Student: The target is the polyketide synthase CurC, with this sequence: MDKMRPRVVDVKEIEPNRKRGGDLRTLLTPVTVGATSGFMGLAIMRPGERISEHYHPYSEEFVYVVEGRLEVDLDGETFPLRADQGLMIPIDMRHRFRNVGDEEARMVFHLSPLAPKPSLGHVDTEAPAISDDVKAYPLVQEESGRPERPGVLS

The starting minibinder is: RPFSIGTGGFTEEQKQQLLDRLVAQARLLIARGAKVEDEHAAIMRARMTAIAFSFFGNDPERFNEFLRRIQ

Backbone model:
């Protein structure tokens, strides 16, 4: 029986996802590392940026703030969130993040379990937080860390 | 004091609370999957069973209770 060797993934290998605002990069997923129980990534937010409100119908979300000062709205109630703090967001709870500091904010996020398929992993509850200068990609479909590649299922 | 993954450092009350939460979450996700199609319910049953096993694989009474309660 051959063991799979772990693969180290550098955030630089991952294309930014800006559909909900910020710079979200899913590093550890079924596609990148063969994950079966969930996925993990990094959100990078410039001052004043937000990650638009949404919820996860199948997954808990675990957040750890690496750097910066954020506010999080949880079902409409606002809480401060800063470096070295963690938060677990239950299934179905609506949430929005805002960088309220004057420096870049960085937070790790992990979702578990995986939805039955990536398109069921997120439900947007407001318009995406897109820069006023540039429209992002159309919000036709969202993937829970799974690329749109033929023959790959999570 | 070592950090425990799974239930090694849990009291019996904490183990029961975790079991109850896992059952409730599994029932929710199985039912939600079933509203879309039977395959989604089966996927969520398998995933939640694997999670429960990761906590209670060495506690057959609690693992069997989980299995009974998500029928």
């Amino acid at each position: 029986m051959d063991k799979m060797r772990p693969r180290v993934v550098d955030v630089k290998e991952i294309e930014p996802n800006r559909k909900r605002g910020g710079d979200l990069r899913t590093l550890l997923t079924p596609v990148t590392v063969g994950a079966t129980s969930g996925f993990m990534g990094l959100a990078i937010m410039r001052p004043g940026e937000r990650i638009s409100e949404h919820y996860h119908p199948y997954s808990e979300e675990f957040v750890y703030v690496v750097e910066g000062r954020l506010e999080v709205d949880l079902d409409g109630e606002t809480f401060p969130l800063r470096a070295d703090q963690g938060l677990m967001i239950p299934i179905d709870m609506r949430h929005r993040f805002r960088n309220v500091g004057d420096e870049e904010a960085r937070m790790v996020f992990h979702l578990s379990p995986l939805a039955p398929k990536p398109s069921l992993g997120h439900v947007d509850t407001e318009a995406p937080a897109i820069s006023d200068d540039v429209k992002a990609y159309p919000l036709v479909q969202e993937e829970s860390g799974r690329p749109e590649r033929p023959g790959v299922l999570s | 004091r070592p950090f425990s993954i799974g239930t090694g450092g849990f009291t019996e009350e904490q183990k029961q609370q975790l079991l109850d939460r896992l059952v409730a979450q599994a029932r929710l996700l199985i039912a939600r999957g079933a509203k879309v199609e039977d395959e989604h319910a089966a996927i969520m049953r398998a995933r939640m069973t694997a999670i429960a096993f990761s906590f209670f694989g060495n506690d057959p009474e609690r693992f069997n209770e989980f299995l009974r309660r998500i029928q």

Tutor: All structures and outcomes here are computed predictions about the interface, and none is backed by experiment.

Student: What happens in the first round, with p.His40Asp?

Tutor: Binder His40, on helix 2, rests against target Pro116. The mutant comes out ahead of the start in the prediction and becomes the best design so far. Asp40 keeps the proline contact and forms a salt bridge with target Lys117, which now also pairs with binder Glu37. Negative charge beside that lysine may help, though simply removing histidine could matter too.

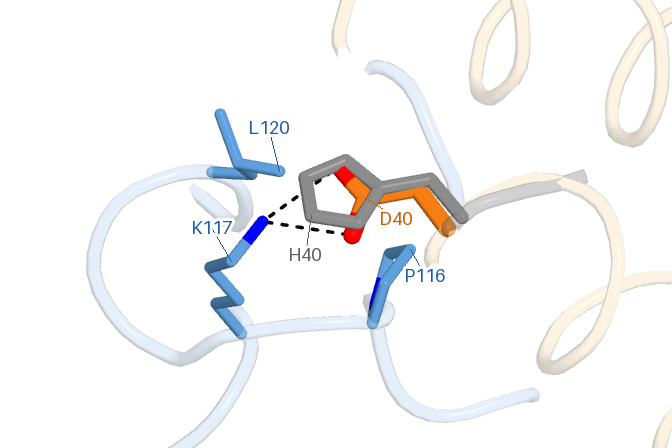
Close-up of p.His40Asp, with the old side chain gray, the new one orange, and target Pro116, Lys117 and Leu120 blue. Dashes in these pictures mark polar contacts in a single prediction; only those that persist from model to model count as bonds in the text.

Student: What about p.Arg47Gln?

Tutor: From helix 2, binder Arg47 hydrogen-bonds to the backbone of target Leu114 and Ala115 and lies against Leu114. Glutamine underperforms in silico, so arginine stays. Gln47 touches target Pro113 and Leu114 and keeps the bond to Leu114, but loses the one to Ala115. The shorter side chain probably cannot span this stretch of loop, and a new salt bridge between binder Arg21 and target Glu60 does not make up the difference.

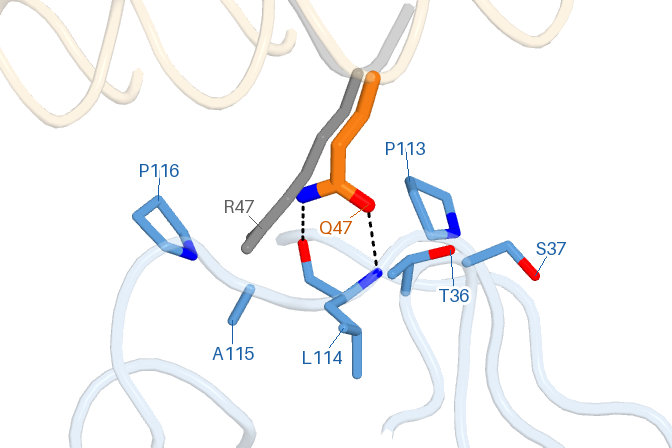
The p.Arg47Gln site, with target residues including Pro113, Leu114 and Ala115.

Student: How does p.Asp40Leu do?

Tutor: Binder Asp40 touches target Pro116 and pairs with Lys117. The mutant scores about level with the best design so far and is not adopted. Leu40 lies against both target residues, which suggests that nonpolar contact with the proline ring and the lysine's carbon chain can stand in for the salt bridge.

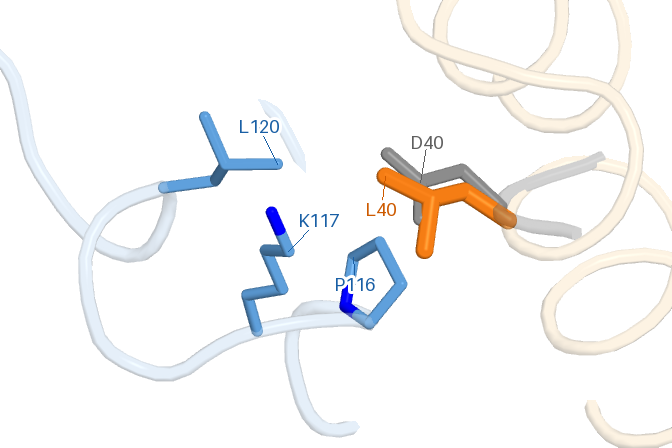
A view of p.Asp40Leu beside target Pro116, Lys117 and Leu120.

Student: And p.Ile51Arg?

Tutor: Binder Ile51, on helix 2, only grazes target Pro113. The mutant outperforms the best design so far in silico and takes its place. Arg51 settles against Pro113 and hydrogen-bonds to Ser112 on a target strand. Its length and polar tip likely let it reach a partner that isoleucine cannot use.

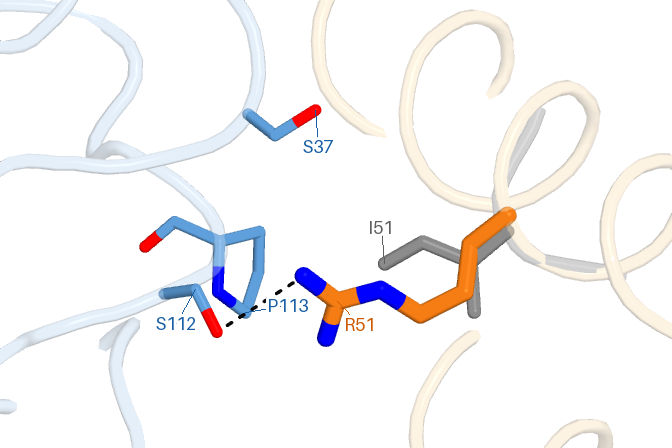
The mutation p.Ile51Arg, shown with target Ser37, Ser112 and Pro113.

Student: What does p.Asp38Pro do?

Tutor: Binder Asp38, early in helix 2, has no lasting contact with the target. The prediction is roughly a tie, so aspartate stays. Pro38 makes no consistent contact either. Elsewhere, binder Arg51 gains a salt bridge with target Glu60 but leaves Pro113, and binder Arg32 stops leaning on target Pro57. These shifts may cancel out, and proline is often tolerated near the start of a helix.

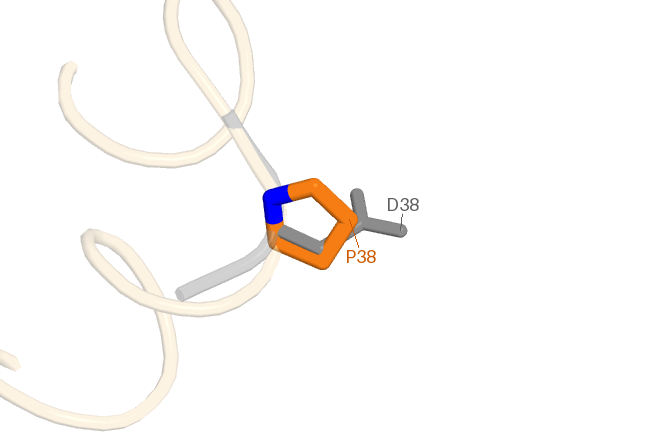
Close-up of p.Asp38Pro, with no target residue near enough to draw.

Student: How does the round with p.Leu28Asn go?

Tutor: Binder Leu28, on helix 1, just brushes target Ile91. The mutant scores far below the best design so far and is dropped. It cannot be placed reliably on the target. So light a contact does not explain this; perhaps leucine supports the binder's own fold, while asparagine is polar and less suited to a helix.

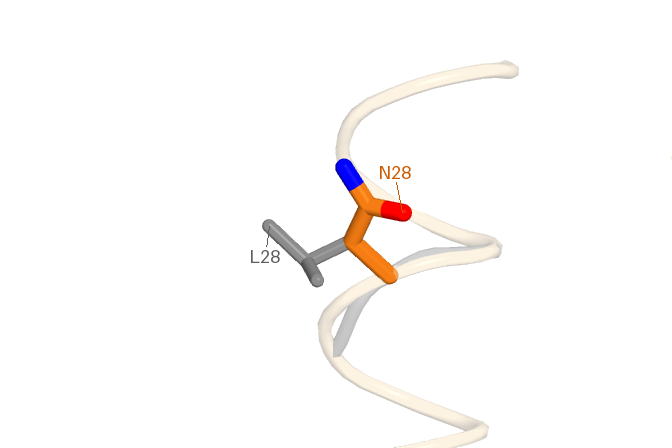
The p.Leu28Asn site, with the old binder overlaid on the new pose and no target residue within drawing range.

Student: What about p.Asp40Trp?

Tutor: Binder Asp40 still sits against target Pro116 and pairs with Lys117. Tryptophan comes out behind in the prediction and is not kept. It touches target Pro116, Lys117 and Leu120, but the lysine's salt bridges to binder positions 37 and 40 disappear. Binder Ile43 also leaves target Pro116, and binder Arg51 loses its bond to target Ser112. The bulky ring seems to make its contacts at its neighbours' expense.

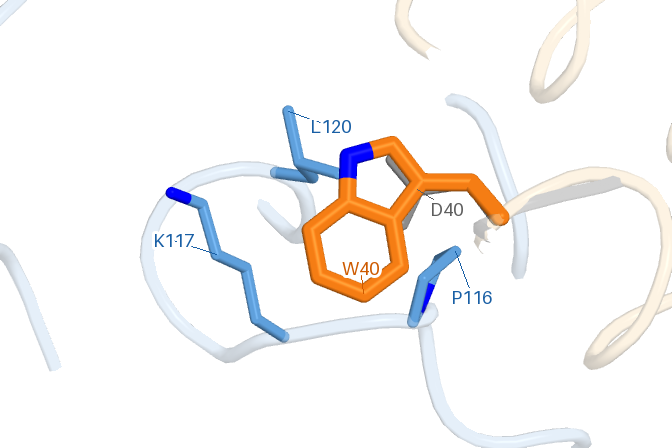
An overlay of the old binder on the new pose for p.Asp40Trp, with target Pro116, Lys117 and Leu120.

Student: And p.Asp40Leu, now that the binder carries Arg51?

Tutor: The aspartate again starts out touching target Pro116 and paired with Lys117. This time the mutant scores slightly above the best design so far and is carried forward. Leu40 rests on Pro116 and Lys117 as it does in the earlier round, so its contacts do not explain the small edge. This position appears to accept either an acidic or a medium-sized nonpolar side chain.

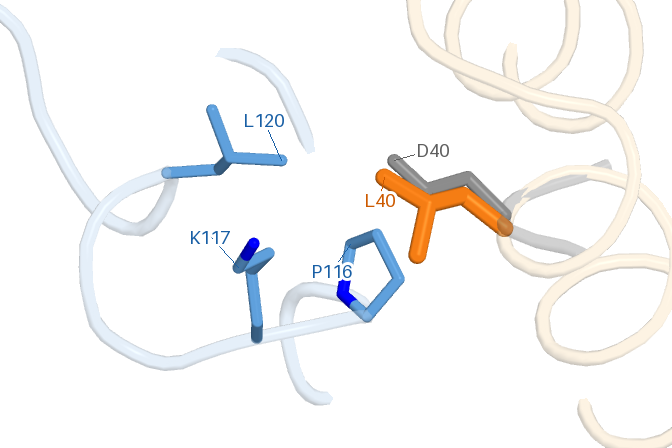
The mutation p.Asp40Leu, with target Pro116, Lys117 and Leu120.

Student: What happens with p.Arg51Glu?

Tutor: Binder Arg51 hydrogen-bonds to target Ser112 and lies along Ser112 and Pro113. Glutamate underperforms by a wide margin in silico, so arginine remains. No dependable arrangement of the complex emerges. Isoleucine is tolerated here without that hydrogen bond, so the negative charge is the likelier problem, possibly through repulsion from target Glu60.

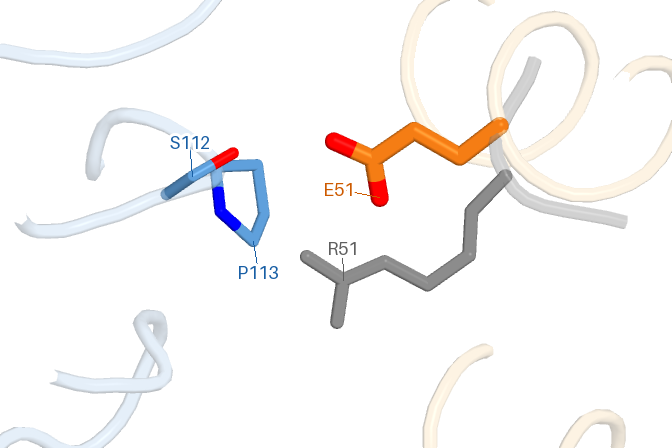
Target Ser112 and Pro113 at the p.Arg51Glu site, with the old binder laid onto the new pose.

Student: How does p.Arg32Glu fare?

Tutor: Binder Arg32, on helix 1, forms a salt bridge with target Asp92, hydrogen-bonds to the backbone of Pro57, and presses against Pro57 and Tyr58. The mutant comes out far behind in the prediction and is discarded. Its placement is too uncertain for contacts to be read. Glutamate would probably repel the target's aspartate, and it cannot donate a hydrogen bond to the backbone.

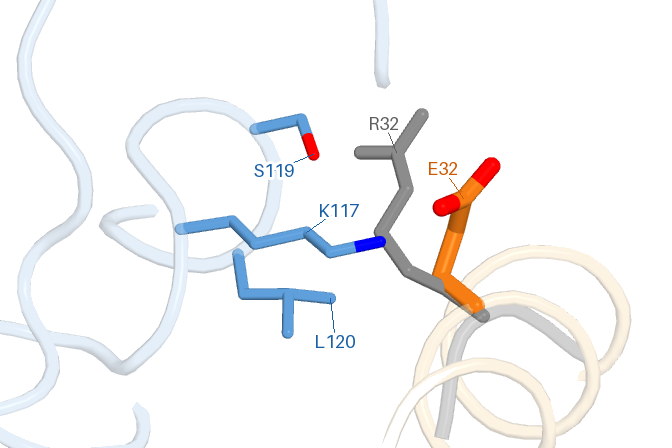
The old binder superposed on the new pose for p.Arg32Glu, with target Lys117, Ser119 and Leu120.

Student: What about p.Arg47Leu?

Tutor: Binder Arg47 touches target Leu114 and bonds to the backbone there and at Ala115. Leucine scores far below the best design so far and is set aside. The prediction finds no convincing way to seat this binder. The pattern suggests that hydrogen bonding matters here: arginine provides the most, glutamine retains some, and a leucine side chain offers none.

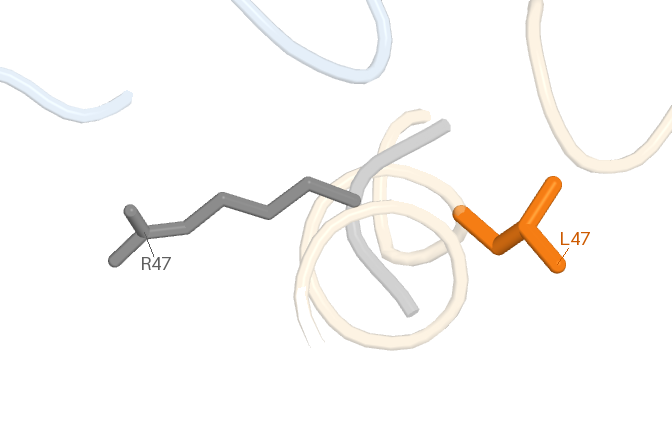
Close-up of p.Arg47Leu, with the old binder laid onto the new pose and no target residue close enough to show.

Student: And p.Met44Leu?

Tutor: Binder Met44, on helix 2, nestles against target Tyr58 and Pro116. The mutant underperforms in silico, so methionine stays. Leu44 touches the same residues, but binder Gln25 loses its hydrogen bond to target Glu60, and binder Leu29 and Ile43 lose contact with target Ile91 and Pro116, respectively. Branched leucine may fit less easily than flexible methionine, shifting both helices.

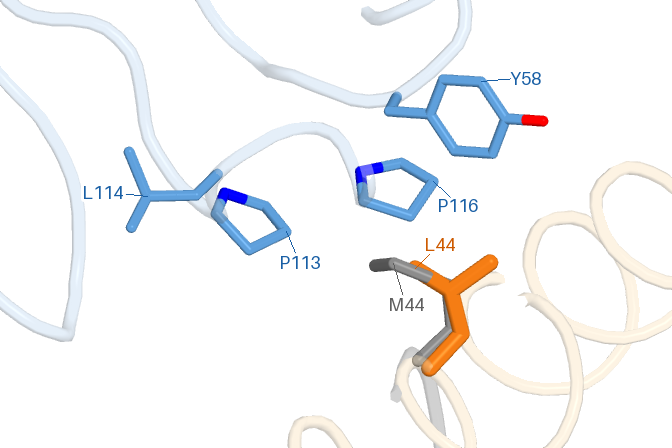
The p.Met44Leu site among target Tyr58, Pro113, Leu114 and Pro116.

Student: What does p.Gly33Met do?

Tutor: Binder Gly33, on helix 1, hydrogen-bonds through its backbone to target Tyr58. In the prediction the mutant falls far behind, and glycine is retained. There is no trustworthy complex to inspect. A large side chain may crowd the tyrosine or disfavour a backbone shape that glycine adopts easily.

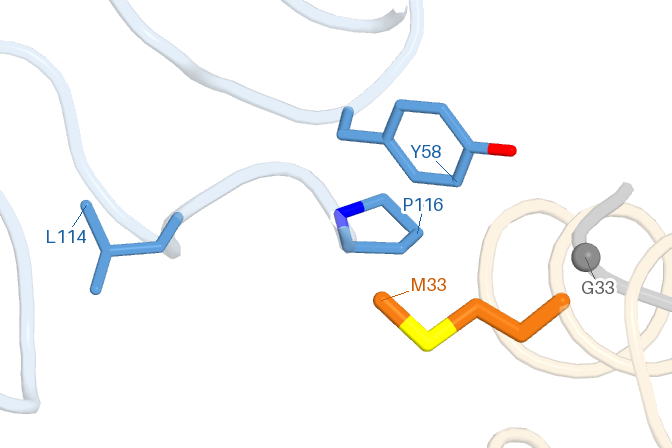
A view of p.Gly33Met with target Tyr58, Leu114 and Pro116.

Student: How about p.Arg32Met?

Tutor: Binder Arg32 pairs with target Asp92, bonds to the Pro57 backbone, and lies against Pro57 and Tyr58. Methionine scores far below the best design so far and is not adopted. The binder's position on the target is left unresolved. Since a neutral replacement fares poorly as well as an acidic one, charge repulsion cannot be the whole story, and arginine's positive, hydrogen-bonding tip is probably needed.

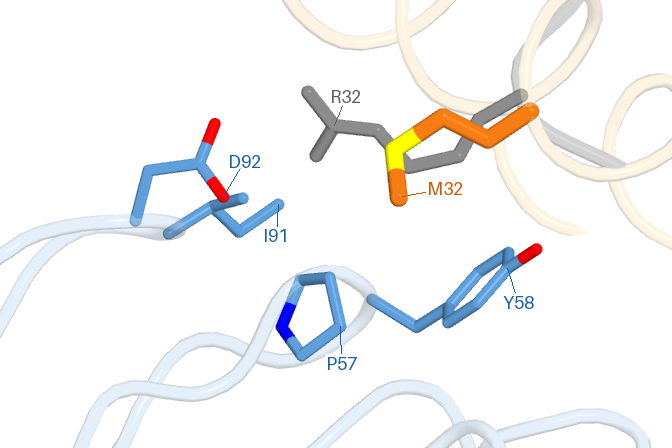
The mutation p.Arg32Met, shown with target Pro57, Tyr58, Ile91 and Asp92.

Student: Which design is best overall?

Tutor: It is the one carrying p.His40Leu and p.Ile51Arg. It scores far above the start, and its predicted interface is moderately confident. Its sequence is: RPFSIGTGGFTEEQKQQLLDRLVAQARLLIARGAKVEDELAAIMRARMTARAFSFFGNDPERFNEFLRRIQ

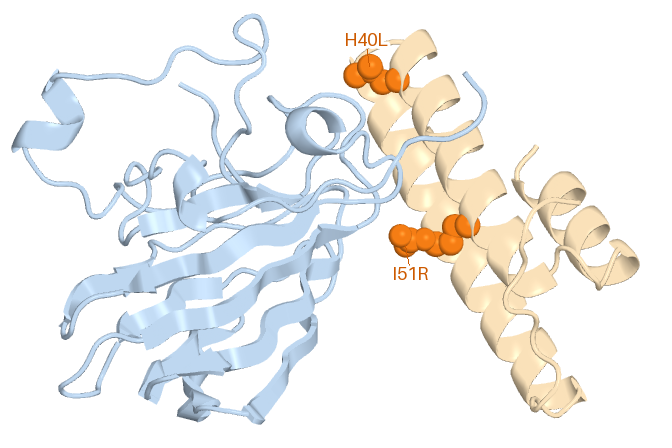
The whole final complex, with the target pale blue, the binder pale orange, and binder Leu40 and Arg51 as orange spheres.

Student: What does this target want from a binder?

Tutor: The predictions favor arginines that reach the target's polar groups, together with nonpolar contact on its loops. Binder Arg32 engages target Asp92 and the Pro57 backbone, binder Arg47 holds the backbone of target Leu114 and Ala115, and binder Arg51 reaches target Ser112. Flexible binder Met44 suits target Tyr58 and Pro116, while binder position 40 does best with leucine or, nearly equally, aspartate beside target Pro116 and Lys117.

The modelled interface also uses binder Gln25 to hydrogen-bond with target Glu60, binder Leu29 to cover target Tyr58 and Ile91, and binder Ile43 to touch target Pro116, though no round varies them.

On the binder, the predictions also favor keeping Leu28 and Gly33, and avoiding glutamate at 32 or 51, nonpolar replacements at 32 or 47, the shorter glutamine at 47, leucine at 44 and bulky tryptophan at 40.